Biochemist: The target is a DUF2642 domain-containing protein from Bacillaceae.

Its sequence is: MTYSFLEEETIYNAMETNSSVSFYVFDHLALGETIITGKTIFIDYNNKHFRLVKDTTEEILYLPFSMISKITK

The starting minibinder is: SLVFDPKDFDNLSPEDQARRKKLIRRHLARRREILEKAKEEGRPLTEQEKQMLKNHKGNLKQFVIDKLGVTEEEVNAMDSDELEALIEELLAQ

Here is the predicted structure of the unmutated complex.
């Protein structure tokens, strides 16, 4: 499981309002946690990733559920 | 070419089907609220509202694609009233 019920409402509310959220991402190669902030445009339950537009670059990122430890507003 | 493979929605677990339908209902409701508010206030949509509506519509279209296995071109040819009516029908299933 990659997110909780509380995080689900956080992401749904942000999507409805076109607002950014912060994804706390563990990267084994970097041996640490990073924060990616962006607007989620789609939740792909089949492929188990978020499709988001990064705030800093406006690039589209496909962020797997399995890499995420926490989602905050 | 077309991948006329099965409806991706049906491959979801029951829990994920419910989650997706809940999200689709929220997109539909929010879209209606934005449009109704602008109409009530007699004003054009703001740029933020336009972006929100674009995102909502995109999610609605993808739901139809995943539920029925139609092409993006077929969904893009639908007007908003047709899309909305189809969404309501699919959600009732």
């Amino acid at each position: 499981m990659t997110y909780s019920f509380l995080e689900e409402e956080t992401i749904y509310n942000a999507m409805e309002t076109n607002s950014s959220v912060s994804f706390y991402v563990f990267d084994h190669l970097a041996l640490g946690e990073t924060i990616i902030t962006g607007k989620t445009i789609f939740i792909d339950y089949n492929n188990k990733h978020f499709r988001l537009v990064k705030d800093t670059t406006e690039e589209i990122l496909y962020l797997p559920f399995s890499m995420i430890s926490k989602i905050t507003k | 070419s077309l991948v006329f493979d099965p409806k991706d929605f049906d491959n979801l677990s029951p829990e994920d089907q419910a989650r997706r339908k809940k999200l689709i209902r929220r997109h539909l409701a929010r879209r209606r609220e934005i449009l109704e508010k602008a109409k009530e206030e007699g004003r054009p949509l703001t740029e933020q509202e336009k972006q929100m509506l674009k995102n909502h519509k995109g999610n609605l279209k993808q739901f139809v694609i995943d539920k029925l296995g139609v092409t993006e071109e077929e969904v893009n040819a639908m007007d908003s009233d047709e899309l909305e009516a189809l969404i309501e029908e699919l959600l009732a299933q």

All structures and binding effects here are computational predictions, with no experimental measurements behind them.

What does valine in place of the binder's Leu23 do?

Structural biologist: It is expected to reduce affinity greatly. Leu23, on the first helix, nestles against the target's Tyr12, Met15 and Ile43, and the mutant has no reliable bound pose. Valine is hydrophobic too, but probably too short to fill this patch, and it suits a helix less well.

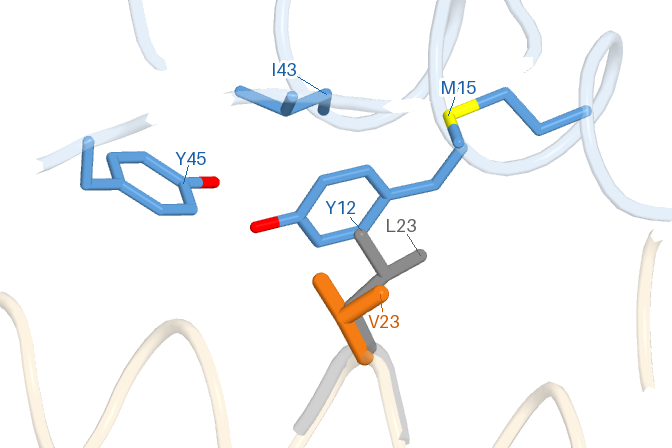
Valine (orange) in place of the binder's Leu23 (gray), overlaid on the earlier pose, with the target's Tyr12, Met15, Ile43 and Tyr45 in blue. Throughout, dashed lines are the polar contacts of just the one model drawn; some don't hold up in repeat predictions, and the text doesn't count them.

Biochemist: And serine in place of the binder's Arg26?

Structural biologist: That ranks far lower, so the starting design stays. From the first helix, Arg26 forms salt bridges with the target's Glu9 and Glu16, hydrogen-bonds to its Asn13 and lies against its Tyr12. The mutant cannot be placed confidently, plausibly because serine has neither the charge nor the reach.

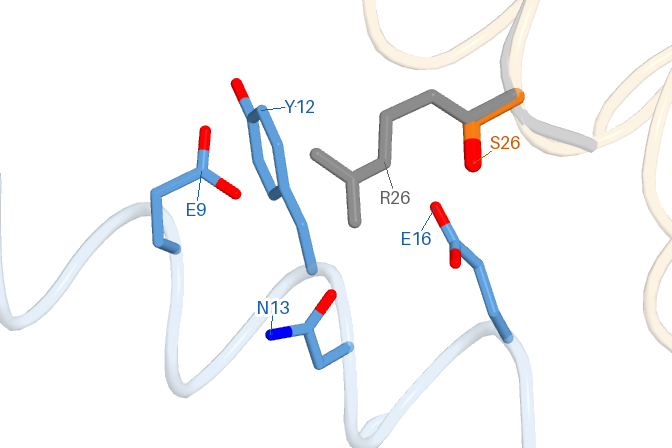
Serine in place of Arg26, overlaid on the earlier pose, with the target's Glu9, Tyr12, Asn13 and Glu16.

Biochemist: What about lysine in place of the binder's Asp8?

Structural biologist: It ranks higher and becomes the best design so far. Either residue hydrogen-bonds through the loop's backbone to the target's Asn46, while the binder's Arg20 loses contact with the target's Phe42. These contacts don't explain the gain.

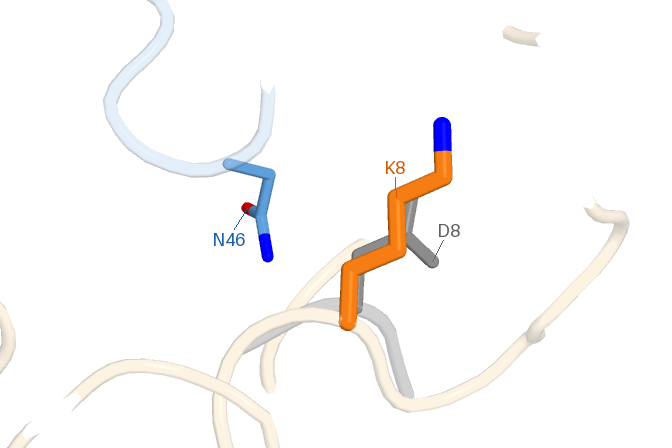
Lysine in place of Asp8, beside the target's Asn46.

Biochemist: Keeping Lys8, how does glutamine in place of the binder's Arg20 fare?

Structural biologist: It ranks about the same and is not kept. Both side chains rest against the target's Tyr45, which suggests that this first-helix position can do without a positive charge.

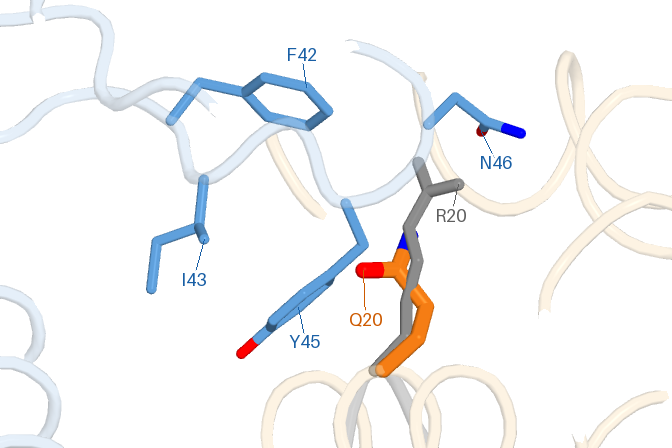
Glutamine in place of Arg20, with the target's Phe42, Ile43, Tyr45 and Asn46.

Biochemist: Suppose the binder has asparagine in place of Leu12 and lysine in place of Arg20?

Structural biologist: The pair is inferior by the score and is dropped. Leu12, in a loop, lies against the target's Tyr45 and Asn46, whereas asparagine finds no lasting partner. Lys20 still meets Tyr45 and adds a hydrogen bond to Asn46, but the binder shifts and its Lys8 loses its own bond there. Lost hydrophobic contact could be responsible, though the two substitutions cannot be separated.

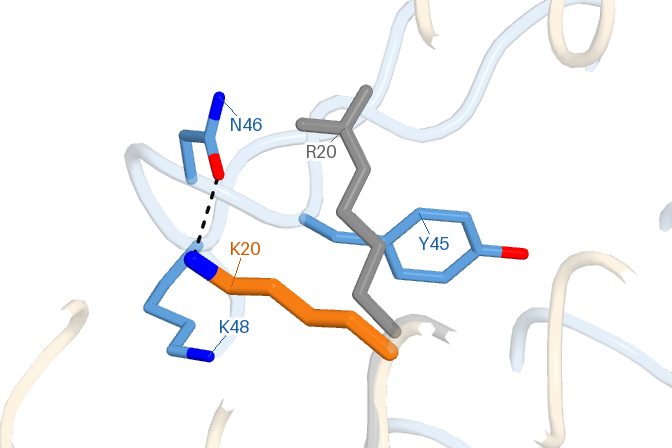
Lysine in place of Arg20, with the earlier binder overlaid on the new pose, near the target's Tyr45, Asn46 and Lys48.

Biochemist: What happens with tyrosine in place of the binder's Arg26?

Structural biologist: This is expected to be a much weaker binder. No dependable pose emerges to replace the one with arginine's salt bridges. With both a small and a bulky neutral residue faring badly, the target's Glu9 and Glu16 seem to call for a positive partner.

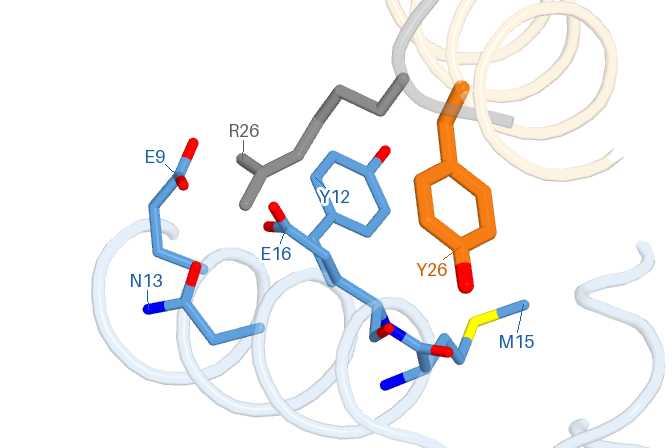
Tyrosine in place of Arg26, with the target's Glu9, Tyr12, Asn13, Met15 and Glu16.

Biochemist: And aspartate in place of the binder's Asn76?

Structural biologist: It ranks far lower, and the binder's placement becomes uncertain. Asn76 sits on the third helix without any persistent target contact, so the interface offers no explanation.

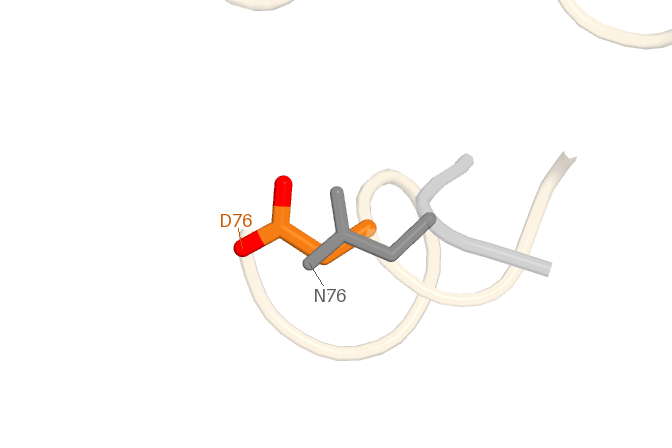
Aspartate in place of Asn76, with no target residue near enough to draw.

Biochemist: How about asparagine in place of the binder's Arg19?

Structural biologist: That is expected to reduce affinity. Arg19, on the first helix, forms a salt bridge with the target's Glu8 and leans on its Tyr45. Asparagine, shorter and neutral, only grazes Glu8. The binder's Leu12 and Asp16 also leave Tyr45, and new contacts elsewhere apparently fail to compensate.

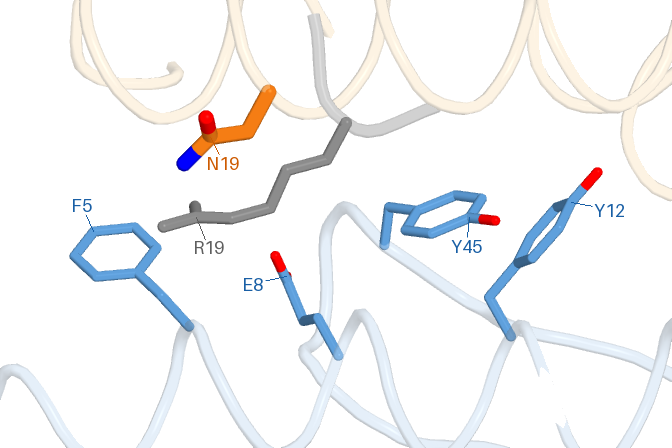
Asparagine in place of Arg19, with the target's Phe5, Glu8, Tyr12 and Tyr45.

Biochemist: What does leucine in place of the binder's Lys22 do?

Structural biologist: It is far inferior by the score. Lys22, also on the first helix, pairs with the target's Glu9 and lies against its Tyr12, while the mutant has no trustworthy pose. Leucine could supply hydrophobic contact but no salt bridge, so the charge probably matters.

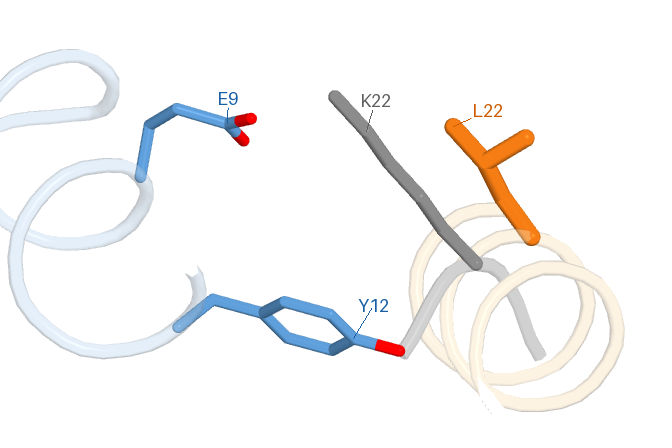
Leucine in place of Lys22, near the target's Glu9 and Tyr12.

Biochemist: And glutamine in place of the binder's Arg30?

Structural biologist: Predicted affinity is essentially unchanged, and arginine stays. Farther along the first helix, Arg30 forms a salt bridge with the target's Glu16, which glutamine hardly reaches. That bridge may be dispensable, or offset by a new one between the binder's Lys22 and the target's Glu8.

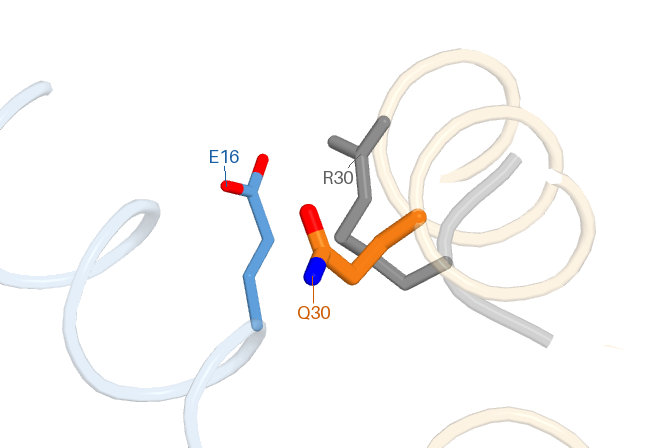
Glutamine in place of Arg30, beside the target's Glu16.

Biochemist: How does valine in place of the binder's Leu12 fare?

Structural biologist: It is expected to be a weaker binder. Valine loses leucine's contact with the target's Tyr45 and only brushes its Asn46. The binder moves, and its Lys8 again loses the bond to Asn46. This echoes the mutant containing Asn12, and suggests that leucine's length helps seat the loop.

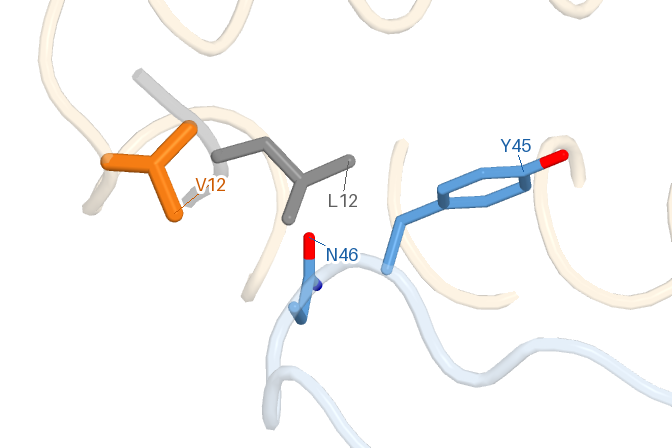
Valine in place of Leu12, with the target's Tyr45 and Asn46.

Biochemist: What about glycine in place of the binder's Asp5?

Structural biologist: It is superior by the score, so Gly5 joins Lys8 in the best design so far. Neither loop residue holds on to the target. Among the changes elsewhere, the binder's Arg19 gains a backbone hydrogen bond to the target's Tyr12, and the binder's Lys22 a salt bridge to the target's Glu8. Added flexibility or the loss of a negative charge may help indirectly.

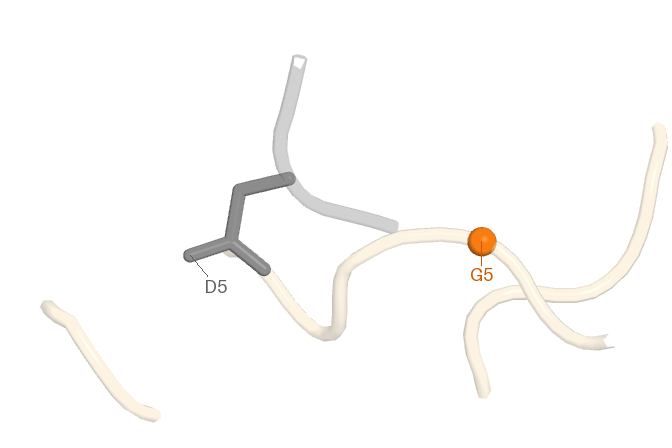
Glycine in place of Asp5, with the earlier binder overlaid on the new pose and no target residue near enough to draw.

Biochemist: And glutamine in place of the binder's Asn59?

Structural biologist: That is expected to enhance affinity, and it is carried forward. From the second helix, asparagine hydrogen-bonds to the backbone of the target's Ile41. Glutamine bonds instead to the backbone of Ile43 on the same strand and rests against the neighboring Phe42. Its extra methylene plausibly gives it a better reach.

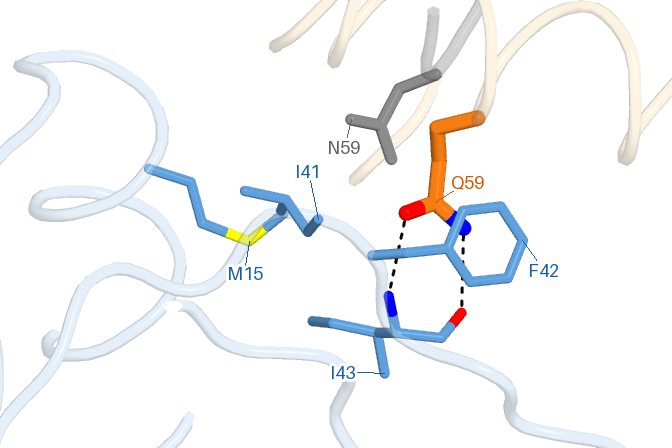
Glutamine in place of Asn59, with the target's Met15, Ile41, Phe42 and Ile43.

Biochemist: What happens with alanine in place of the binder's Met52?

Structural biologist: The mutant ranks far lower. Met52 extends from the second helix across the target's Glu16, Thr17 and Asn18, a surface alanine scarcely reaches. The binder's Gln51 and Asn55 pick up contacts with Asn18, but these seem a poor replacement for methionine's long side chain.

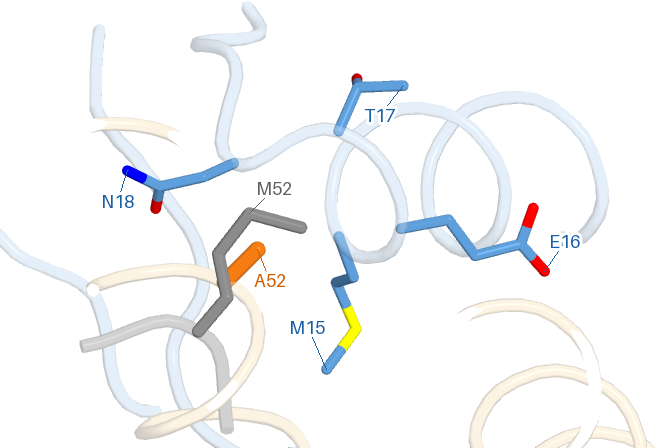
Alanine in place of Met52, with the target's Met15, Glu16, Thr17 and Asn18.

Biochemist: Suppose the binder has tyrosine in place of Arg20 and phenylalanine in place of His56?

Structural biologist: It is expected to be a stronger binder, and both substitutions are kept. Tyr20 retains contact with the target's Tyr45 but gives up the hydrogen bond Arg20 now makes to the target's Asn46. On the second helix, Phe56 only skims the target's Met15 and Glu16, as histidine does. The binder's Leu23 regains Met15, its Asp66 bonds to Asn46, and its Lys8 trades a bond to Asn46 for simple contact. Neither substitution can be credited alone.

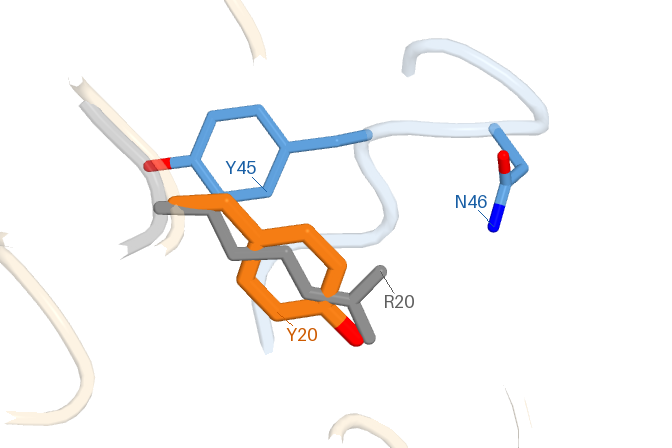
Tyrosine in place of Arg20, near the target's Tyr45 and Asn46.

Biochemist: And proline in place of the binder's Asp66?

Structural biologist: It ranks lower, so aspartate stays. The hydrogen bond to the target's Asn46 disappears, and proline makes no lasting contact. Lacking a backbone amide hydrogen, it may also disturb the second helix.

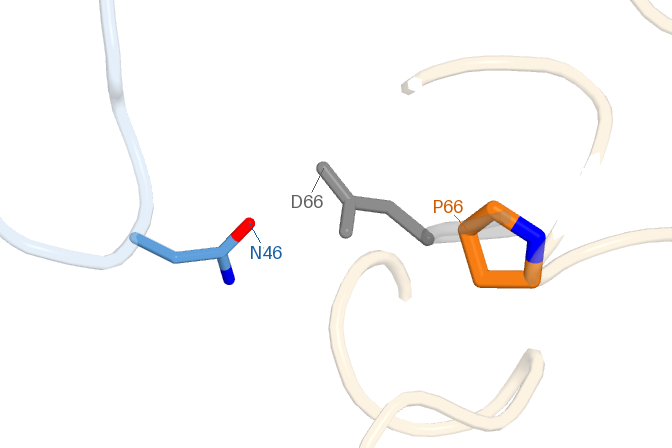
Proline in place of Asp66, with the target's Asn46.

Biochemist: Which design is best overall?

Structural biologist: The one carrying Gly5, Lys8, Tyr20, Phe56 and Gln59. It ranks far higher than the start, and its interface is confidently predicted.

Its sequence is: SLVFGPKKFDNLSPEDQARYKKLIRRHLARRREILEKAKEEGRPLTEQEKQMLKNFKGQLKQFVIDKLGVTEEEVNAMDSDELEALIEELLAQ

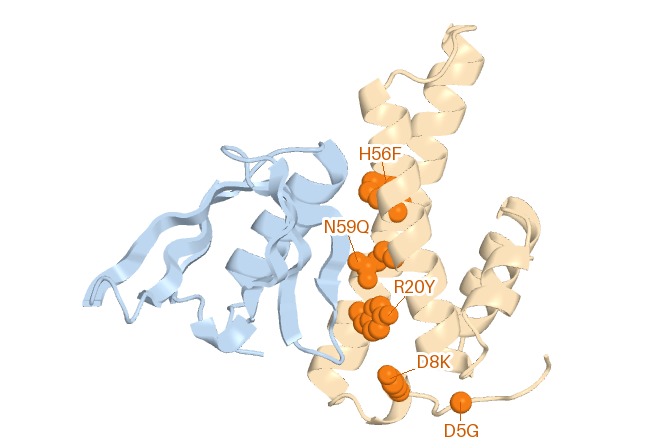
The final complex, with the target pale blue, the binder pale orange and the side chains that differ from the start as orange spheres.

Biochemist: So what does this target want from a binder?

Structural biologist: The predictions favor long, positive side chains at binder positions 19, 22 and 26, facing the target's Glu8, Glu9 and Glu16. They also favor hydrophobic side chains with enough reach: Leu23 against the target's Tyr12, Met15 and Ile43, Leu12 against its Tyr45 and Asn46, and Met52 across its Glu16 to Asn18. Glutamine at binder position 59 suits the backbone of the target's strand.

Elsewhere in the binder, they favor Gly5, Lys8 and the pairing of Tyr20 with Phe56, for less certain reasons, and tolerate glutamine at 20 or 30. They disfavor shortening the hydrophobic anchors, neutralizing the three key positive residues, and putting proline at 66 or aspartate at 76.